# Changing a minibinder against a putative pre-16S rRNA nuclease

The target is the putative pre-16S rRNA nuclease of Chlamydia trachomatis serovar L2b.

Target sequence: MNIAKQQQAFLGIDYGKKRIGLAFASSPLLIPLPIGNVEARSSLTLTAQALVSIIKERAVTTVVFGNPLPMQKAYASSVQSEIQELAALIQEMTAIEVILWDERLSSAQAERMLKSDCGLNRKQRKNSSDSLAATLILSSFLDSRKLY

Starting binder: QRELRRELRKEFKENLKDVYKVMKKRAKDDDDDDDDDHDDDRIAVKKIFKAFSKFLRKKFERILKKLDA

Modelled complex:
Amino acid sequence: MNIAKQQQAFLGIDYGKKRIGLAFASSPLLIPLPIGNVEARSSLTLTAQALVSIIKERAVTTVVFGNPLPMQKAYASSVQSEIQELAALIQEMTAIEVILWDERLSSAQAERMLKSDCGLNRKQRKNSSDSLAATLILSSFLDSRKLY
Amino acid sequence: QRELRRELRKEFKENLKDVYKVMKKRAKDDDDDDDDDHDDDRIAVKKIFKAFSKFLRKKFERILKKLDA
């Protein structure tokens, strides 16, 4: 059955070791919008519980988890492992689908928007990129699926 | 169909207000320094919101157009 043509609610996640950016899109429009942040907890299990609470509150049917590809192999490997463990915990706790989505294109789009359209310098972009990243991750995923 | 579009546009406008609130709250949370830098951060938030809302409006109008087809 094609869930894309029924009631759908997507949660986009931009994972960070300190803060986790969130975006949400639901039927019928499926327009991704930022919904704020969650602070990372002292353990991945506690972080997963915080995310599951939001998943239940918004009746999320699919999670789209940003998956950074490494520019620095050692650091990116640590973050990738945390993302994989969080995805597994969420899937275990909720039984919903969790999709890892390549965020490199979304990060480039965010950077272009902040530099080109807004004229922001590097400091301003760093301070503001969190507000866009989860939304662009989710937007990229939804565009690729042609859910309209 | 006109009633559905009217409701969707109303919901979209409310969602944009929420987007602005989210962006404004993040700028405030990051502004622990009460000095001159907070005015620059507020200008950046308005620019980001303006560019982002333009992006979202284009996406919304495309979706509405497809609902007519």
């Amino acid at each position: 059955m094609n869930i894309a043509k029924q009631q759908q609610a997507f949660l986009g996640i931009d994972y960070g070791k300190k803060r986790i950016g969130l975006a949400f899109a639901s039927s019928p429009l499926l327009i991704p919008l930022p919904i704020g942040n969650v602070e990372a907890r002292s353990s991945l299990t506690l972080t997963a519980q915080a995310l599951v609470s939001i998943i239940k509150e918004r009746a999320v049917t699919t999670v789209v988890f940003g998956n950074p590809l490494p520019m620095q192999k050692a650091y990116a490997s640590s973050v990738q492992s945390e993302i994989q463990e969080l995805a597994a915990l969420i899937q275990e706790m909720t039984a919903i689908e969790v999709i890892l989505w390549d965020e490199r294109l979304s990060s480039a789009q965010a950077e272009r928007m902040l530099k080109s359209d807004c004229g922001l310098n590097r400091k301003q972009r760093k301070n503001s990129s969190d507000s866009l990243a989860a939304t662009l991750i989710l937007s990229s995923f939804l565009d690729s699926r042609k859910l309209y | 169909q006109r009633e559905l579009r009217r409701e969707l546009r109303k919901e979209f406008k409310e969602n944009l207000k929420d987007v602005y609130k989210v962006m404004k709250k993040r700028a405030k949370d990051d502004d622990d320094d009460d000095d001159d830098d907070h005015d620059d951060d507020r200008i950046a938030v308005k620019k980001i919101f303006k560019a982002f809302s333009k992006f979202l409006r284009k996406k919304f109008e495309r979706i509405l157009k497809k609902l007519d087809a």

All structures and binding outcomes here are predictions from modelled interfaces, not measurements.

## Arg26→Lys/Asp30→Glu/Lys59→Tyr/Lys66→Tyr

With these four changes, binding was predicted to be poorer, and the starting design was kept. Binder Arg26 and Asp30 had formed salt bridges with target Asp130 and Arg19. Binder Lys59 had bonded to target Ser139 and Asp143, and Lys66 had rested on target Tyr148. The variant could not be placed reliably, and no single change could be blamed.

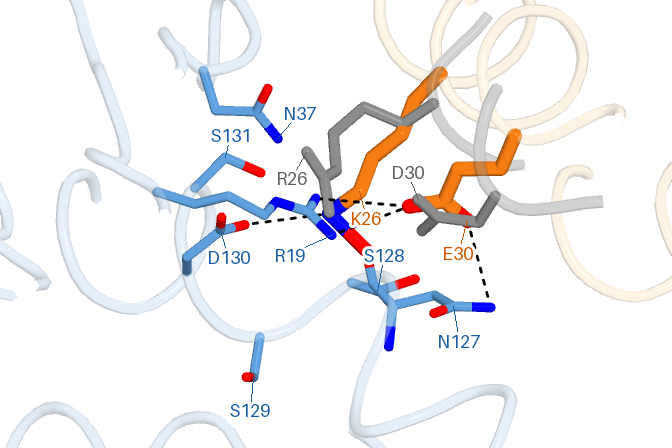
Arg26→Lys/Asp30→Glu near target Arg19, Asn37 and Asp130, with old side chains gray, new ones orange and target residues blue. Throughout, dashed lines are the polar contacts of just the one model drawn; the description keeps to bonds found in a majority of the models.

## Arg26→Leu/Ala51→Leu

This pair improved predicted binding and was carried forward. In the first helix, Leu26 gave up arginine's salt bridge and hydrogen bond but packed against target Gly36 and Asn37, removing a positive charge from beside target Arg19. In the second helix, Leu51 extended alanine's contact with target Met113 to Leu114 and Cys118. Relieved repulsion and fuller nonpolar packing may both have helped.

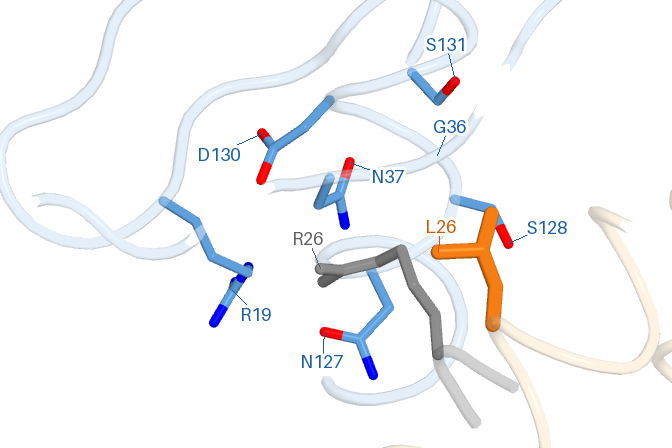
Arg26→Leu among target Arg19, Gly36, Asn37 and Asp130.

## Leu51→Met/Lys59→Tyr

The modelled interaction lost much of its strength against the best design so far, and the variant was dropped with no dependable pose. Methionine would keep binder position 51 nonpolar, whereas tyrosine cannot reproduce Lys59's salt bridge to target Asp143. That made the lysine change the likelier, though unproven, cause.

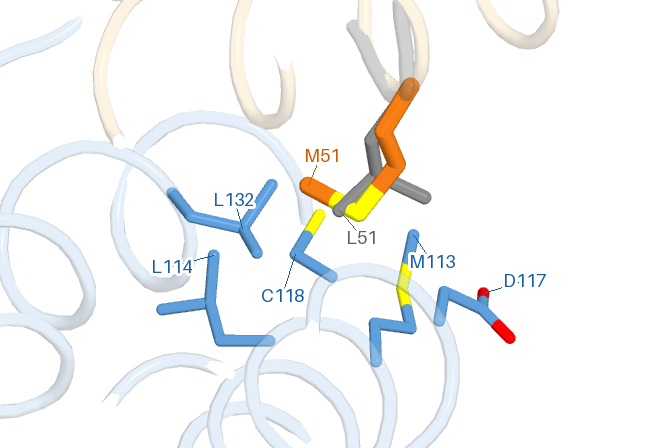
Leu51→Met beside target Met113, Leu114 and Cys118.

## Leu8→Tyr/Glu11→Ile/Asp30→Gly/Leu67→Val

These changes produced a predicted gain in binding and were adopted. Tyr8 and Ile11 met the same target residues as their predecessors, Pro28 and Leu29, a nonpolar loop that plausibly suited a ring and a branched hydrocarbon. Gly30 lost a hydrogen bond to target Asn127, and position 67 remained without steady contact. Elsewhere, binder Arg62 gained a salt bridge to target Asp143.

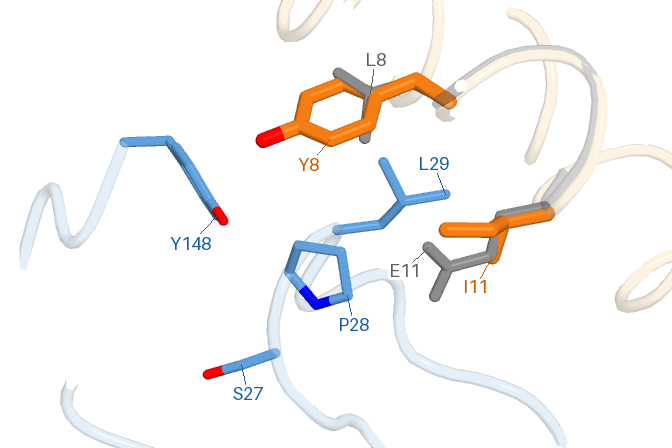
Leu8→Tyr/Glu11→Ile at target Pro28 and Leu29.

## Asp31→Leu

Predicted binding was comparable with this change, which was not kept. Aspartate had only grazed target Lys123 and Gln124, and leucine merely brushed Lys123. Binder Arg62 lost its salt bridge, without an evident net cost.

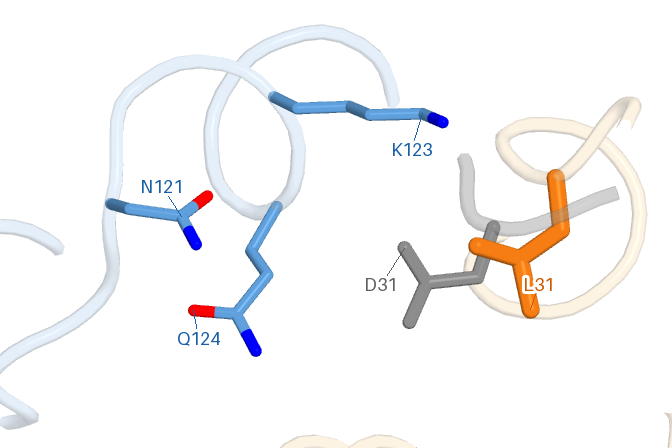
Asp31→Leu near target Lys123 and Gln124.

## Phe52→Val

This change alone improved predicted binding and joined the best design so far. Phenylalanine had touched target Pro34, Leu132 and Thr135, while valine reached only Pro34. The ring may have crowded this site, although the contacts themselves did not explain the gain.

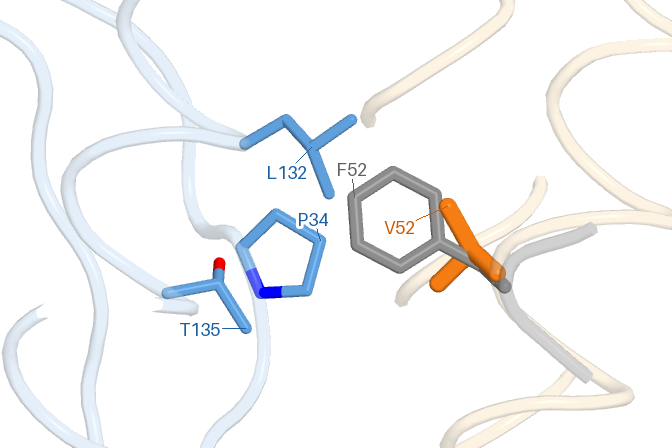
Phe52→Val beside target Pro34, Leu132 and Thr135.

## Ile11→His/Asp37→Glu/Lys59→Tyr/Phe60→Glu

The variant's computed interaction was far weaker, with no credible placement, and it was discarded. Binder Asp37 had made no steady contact, but Ile11 had packed on target Pro28 and Leu29, and Phe60 on Leu29 and Ile31. Polar replacements probably suited that greasy surface badly, and Lys59's charge was again removed.

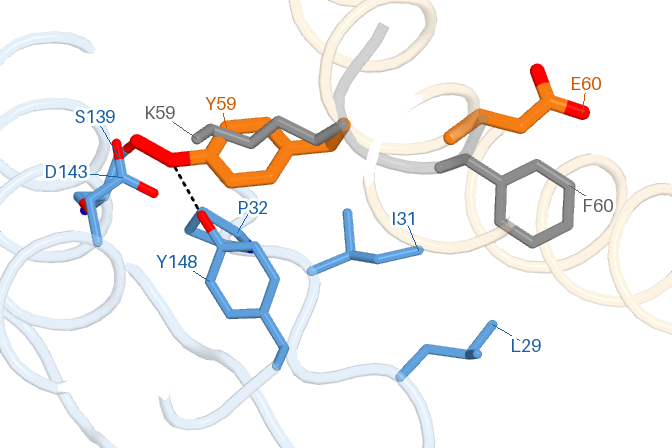
Lys59→Tyr/Phe60→Glu near target Leu29, Ile31, Ser139 and Asp143.

## Asp31→Leu/Asp41→Ile/Ala44→Val/Ile63→Val

This set brought a gain in modelled binding and was retained. Val44 added target Leu120 to alanine's contact with Gln124, a plausible benefit. Val63 kept target Ile31 but released Leu29, which binder Phe12 now touched. Leu31 only skimmed target Lys123, and Ile41 made no lasting contact. Since Asp31→Leu had been neutral alone, the gain probably involved the other changes.

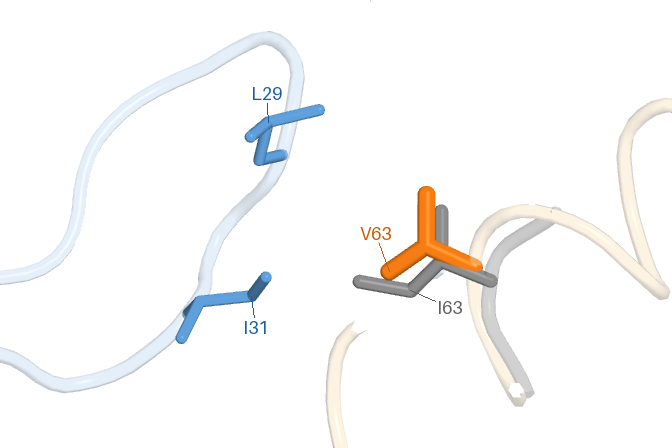
Ile63→Val beside target Leu29 and Ile31.

## Tyr8→Ser/Val19→Leu/Leu56→Phe/Phe60→His

With these changes, binding was expected to be much poorer, and they were rejected. No trustworthy pose emerged. Serine and histidine offered less nonpolar surface to the target loop around Leu29. Binder Val19 and Leu56 had both packed against target Leu33, where larger replacements may not have fitted.

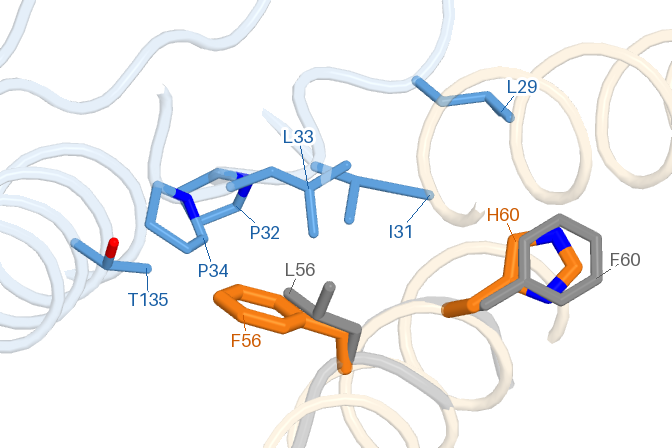
Leu56→Phe/Phe60→His near target Leu29, Ile31 and Leu33.

## Ala27→Phe/Lys47→Ile/Ile48→Phe/Lys59→Tyr

This combination was a large setback for predicted binding and was not kept. Binder Ala27 had lain lightly against target Ser128, Lys47 against Cys118, and Ile48 against Leu114 and Leu120. Two new phenylalanines could have caused crowding, but the binding mode was unresolved, as in every variant carrying Lys59→Tyr.

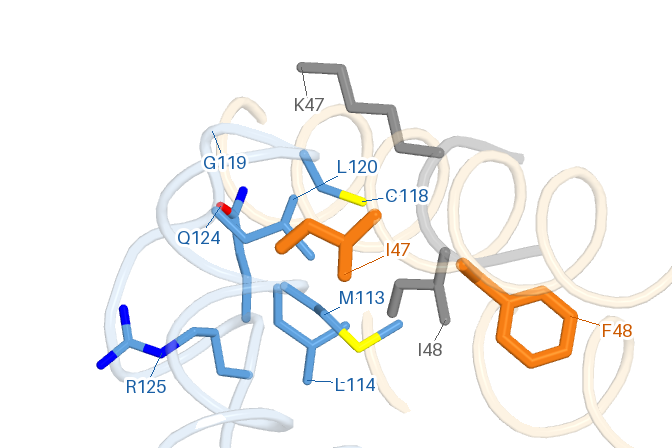
Lys47→Ile/Ile48→Phe, laid onto the earlier design's pose, near target Leu114, Cys118 and Leu120.

## Val22→Ile/Leu56→Glu/Val63→Ala/Lys66→Glu

The predicted interaction weakened sharply, leaving the pose uncertain and the best design so far unchanged. Glu56 would put a charge against target Leu33, probably a costly mismatch. Ala63 would offer less surface to target Ile31. The other changes altered side chains that had touched target Ile35 and Tyr148.

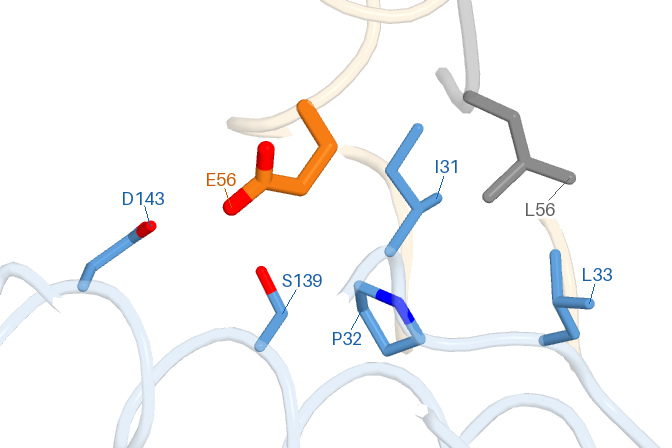
Leu56→Glu, laid onto the earlier design's pose, near target Ile31, Pro32 and Leu33.

## Lys13→Arg

This change produced no net shift in predicted binding and was left out. Both side chains are positive, and neither made steady contact with the target.

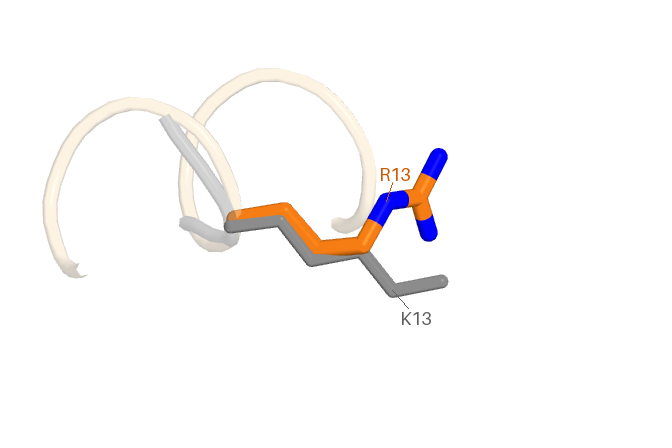
Lys13→Arg, with no target residue close enough to be drawn.

## Gln1→Asn/Ala27→Val/Asp32→Ala/Ala69→Gln

With these changes, binding was predicted to be better, and all were carried forward. Val27, like alanine, only grazed target Ser128, and the other positions had no steady contact before or after. The contacts did not account for the improvement.

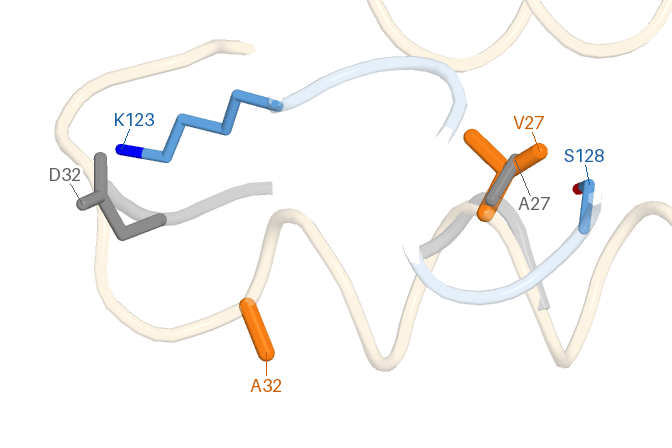
Ala27→Val/Asp32→Ala near target Lys123 and Ser128.

## Leu26→Phe/Val44→Tyr

The pair was a setback for modelled binding and was set aside. Phe26 reached additional target residues, Ser128 and Ser131, but lost Leu26's hydrogen bond involving the backbone at target Asn127. Tyr44 touched target Leu120 and Gln124, as valine had, while binder Leu31 lost its packing against target Lys123. The larger rings may have disturbed the local fit.

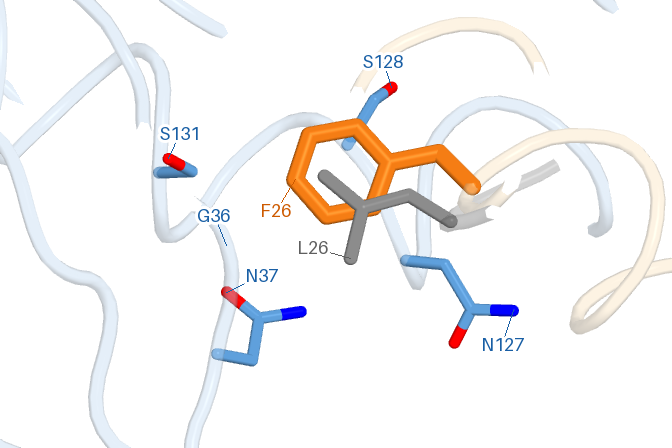
Leu26→Phe among target Gly36, Asn37, Asn127, Ser128 and Ser131.

## Ile48→Val/Val52→Ile/Phe60→Ser/Val63→Leu

This variant lost considerable predicted strength and was dropped. Val48 kept target Leu114 but no longer reached Leu120. Ser60 lost target Leu29 and scarcely met Ile31. Ile52 still touched target Pro34, and Leu63 added Tyr148. Thinner packing at two nonpolar patches probably outweighed that addition.

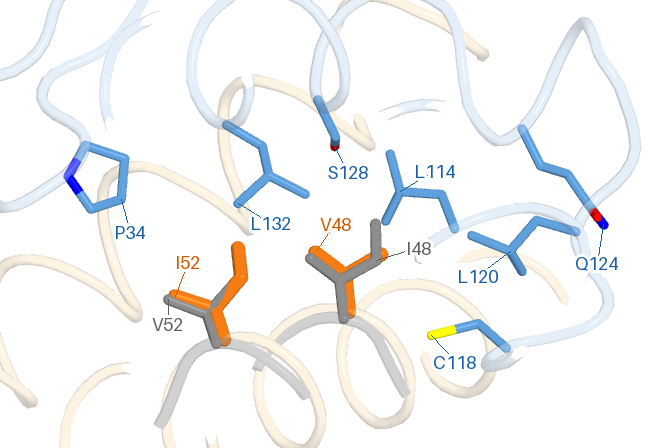
Ile48→Val/Val52→Ile near target Pro34, Leu114 and Leu120.

## Leu26→Thr/Leu31→Glu/Val44→Tyr/Lys47→Ile

These changes produced a large loss in computed binding and were not adopted. Thr26 and Glu31 made only glancing contacts, where the leucines had packed against target Gly36, Asn37, Asn127, Lys123 and Gln124. Ile47 kept target Cys118. Tyr44 gained hydrogen bonds to target Ser128 and the Gln124 backbone, which apparently could not offset the lost packing.

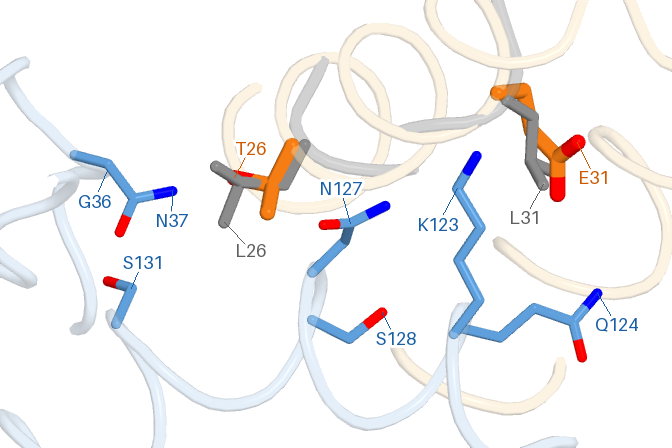
Leu26→Thr/Leu31→Glu near target Gly36, Asn37, Lys123, Gln124 and Asn127.

## The resulting design

The overall best was the variant that added Gln1→Asn/Ala27→Val/Asp32→Ala/Ala69→Gln to the changes already kept. It was predicted to bind far better than the start, with a confidently modelled interface.

Final binder: NRELRREYRKIFKENLKDVYKVMKKLVKDGLADDDDDHDDIRIVVKKIFKLVSKFLRKKFERVLKKVDQ

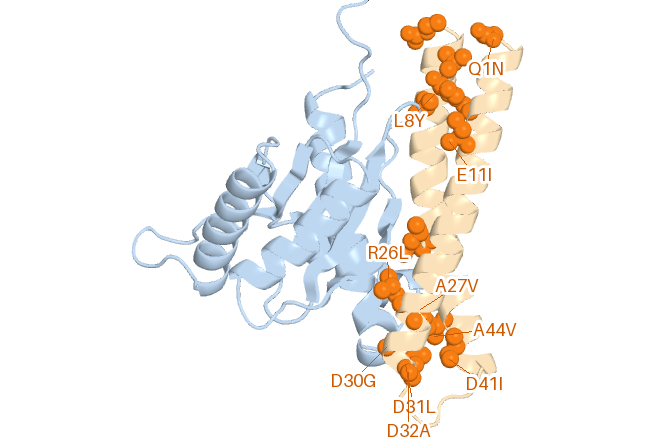
The whole final complex, with the target pale blue, the binder pale orange and side chains that differ from the start as orange spheres.

## What the target wants

The predictions favored nonpolar cover along the target's stretch from Pro28 to Ile35. The binder supplied Tyr8, Ile11, Phe12, Phe60 and Val63 at the loop, and Val19, Val22, Met23, Val52 and Leu56 along the strand. Every variant with a polar residue at binder position 60 fared far worse, though always alongside other changes.

Moderate aliphatic side chains were favored elsewhere: binder Leu26 against target Gly36 and Asn37, and Val44, Ile48 and Leu51 across the target's Met113 to Gln124 region. Phe52→Val, the only isolated improvement, showed that a smaller residue with fewer contacts could be preferred.

Charges were retained where they had partners, with binder Lys59 and Arg62 at target Asp143, and binder Asp34 at target Lys123. On the evidence of combined changes, the predictions favored keeping Lys59, avoiding charges on the nonpolar patches, and avoiding aromatic bulk at binder positions 26 and 44.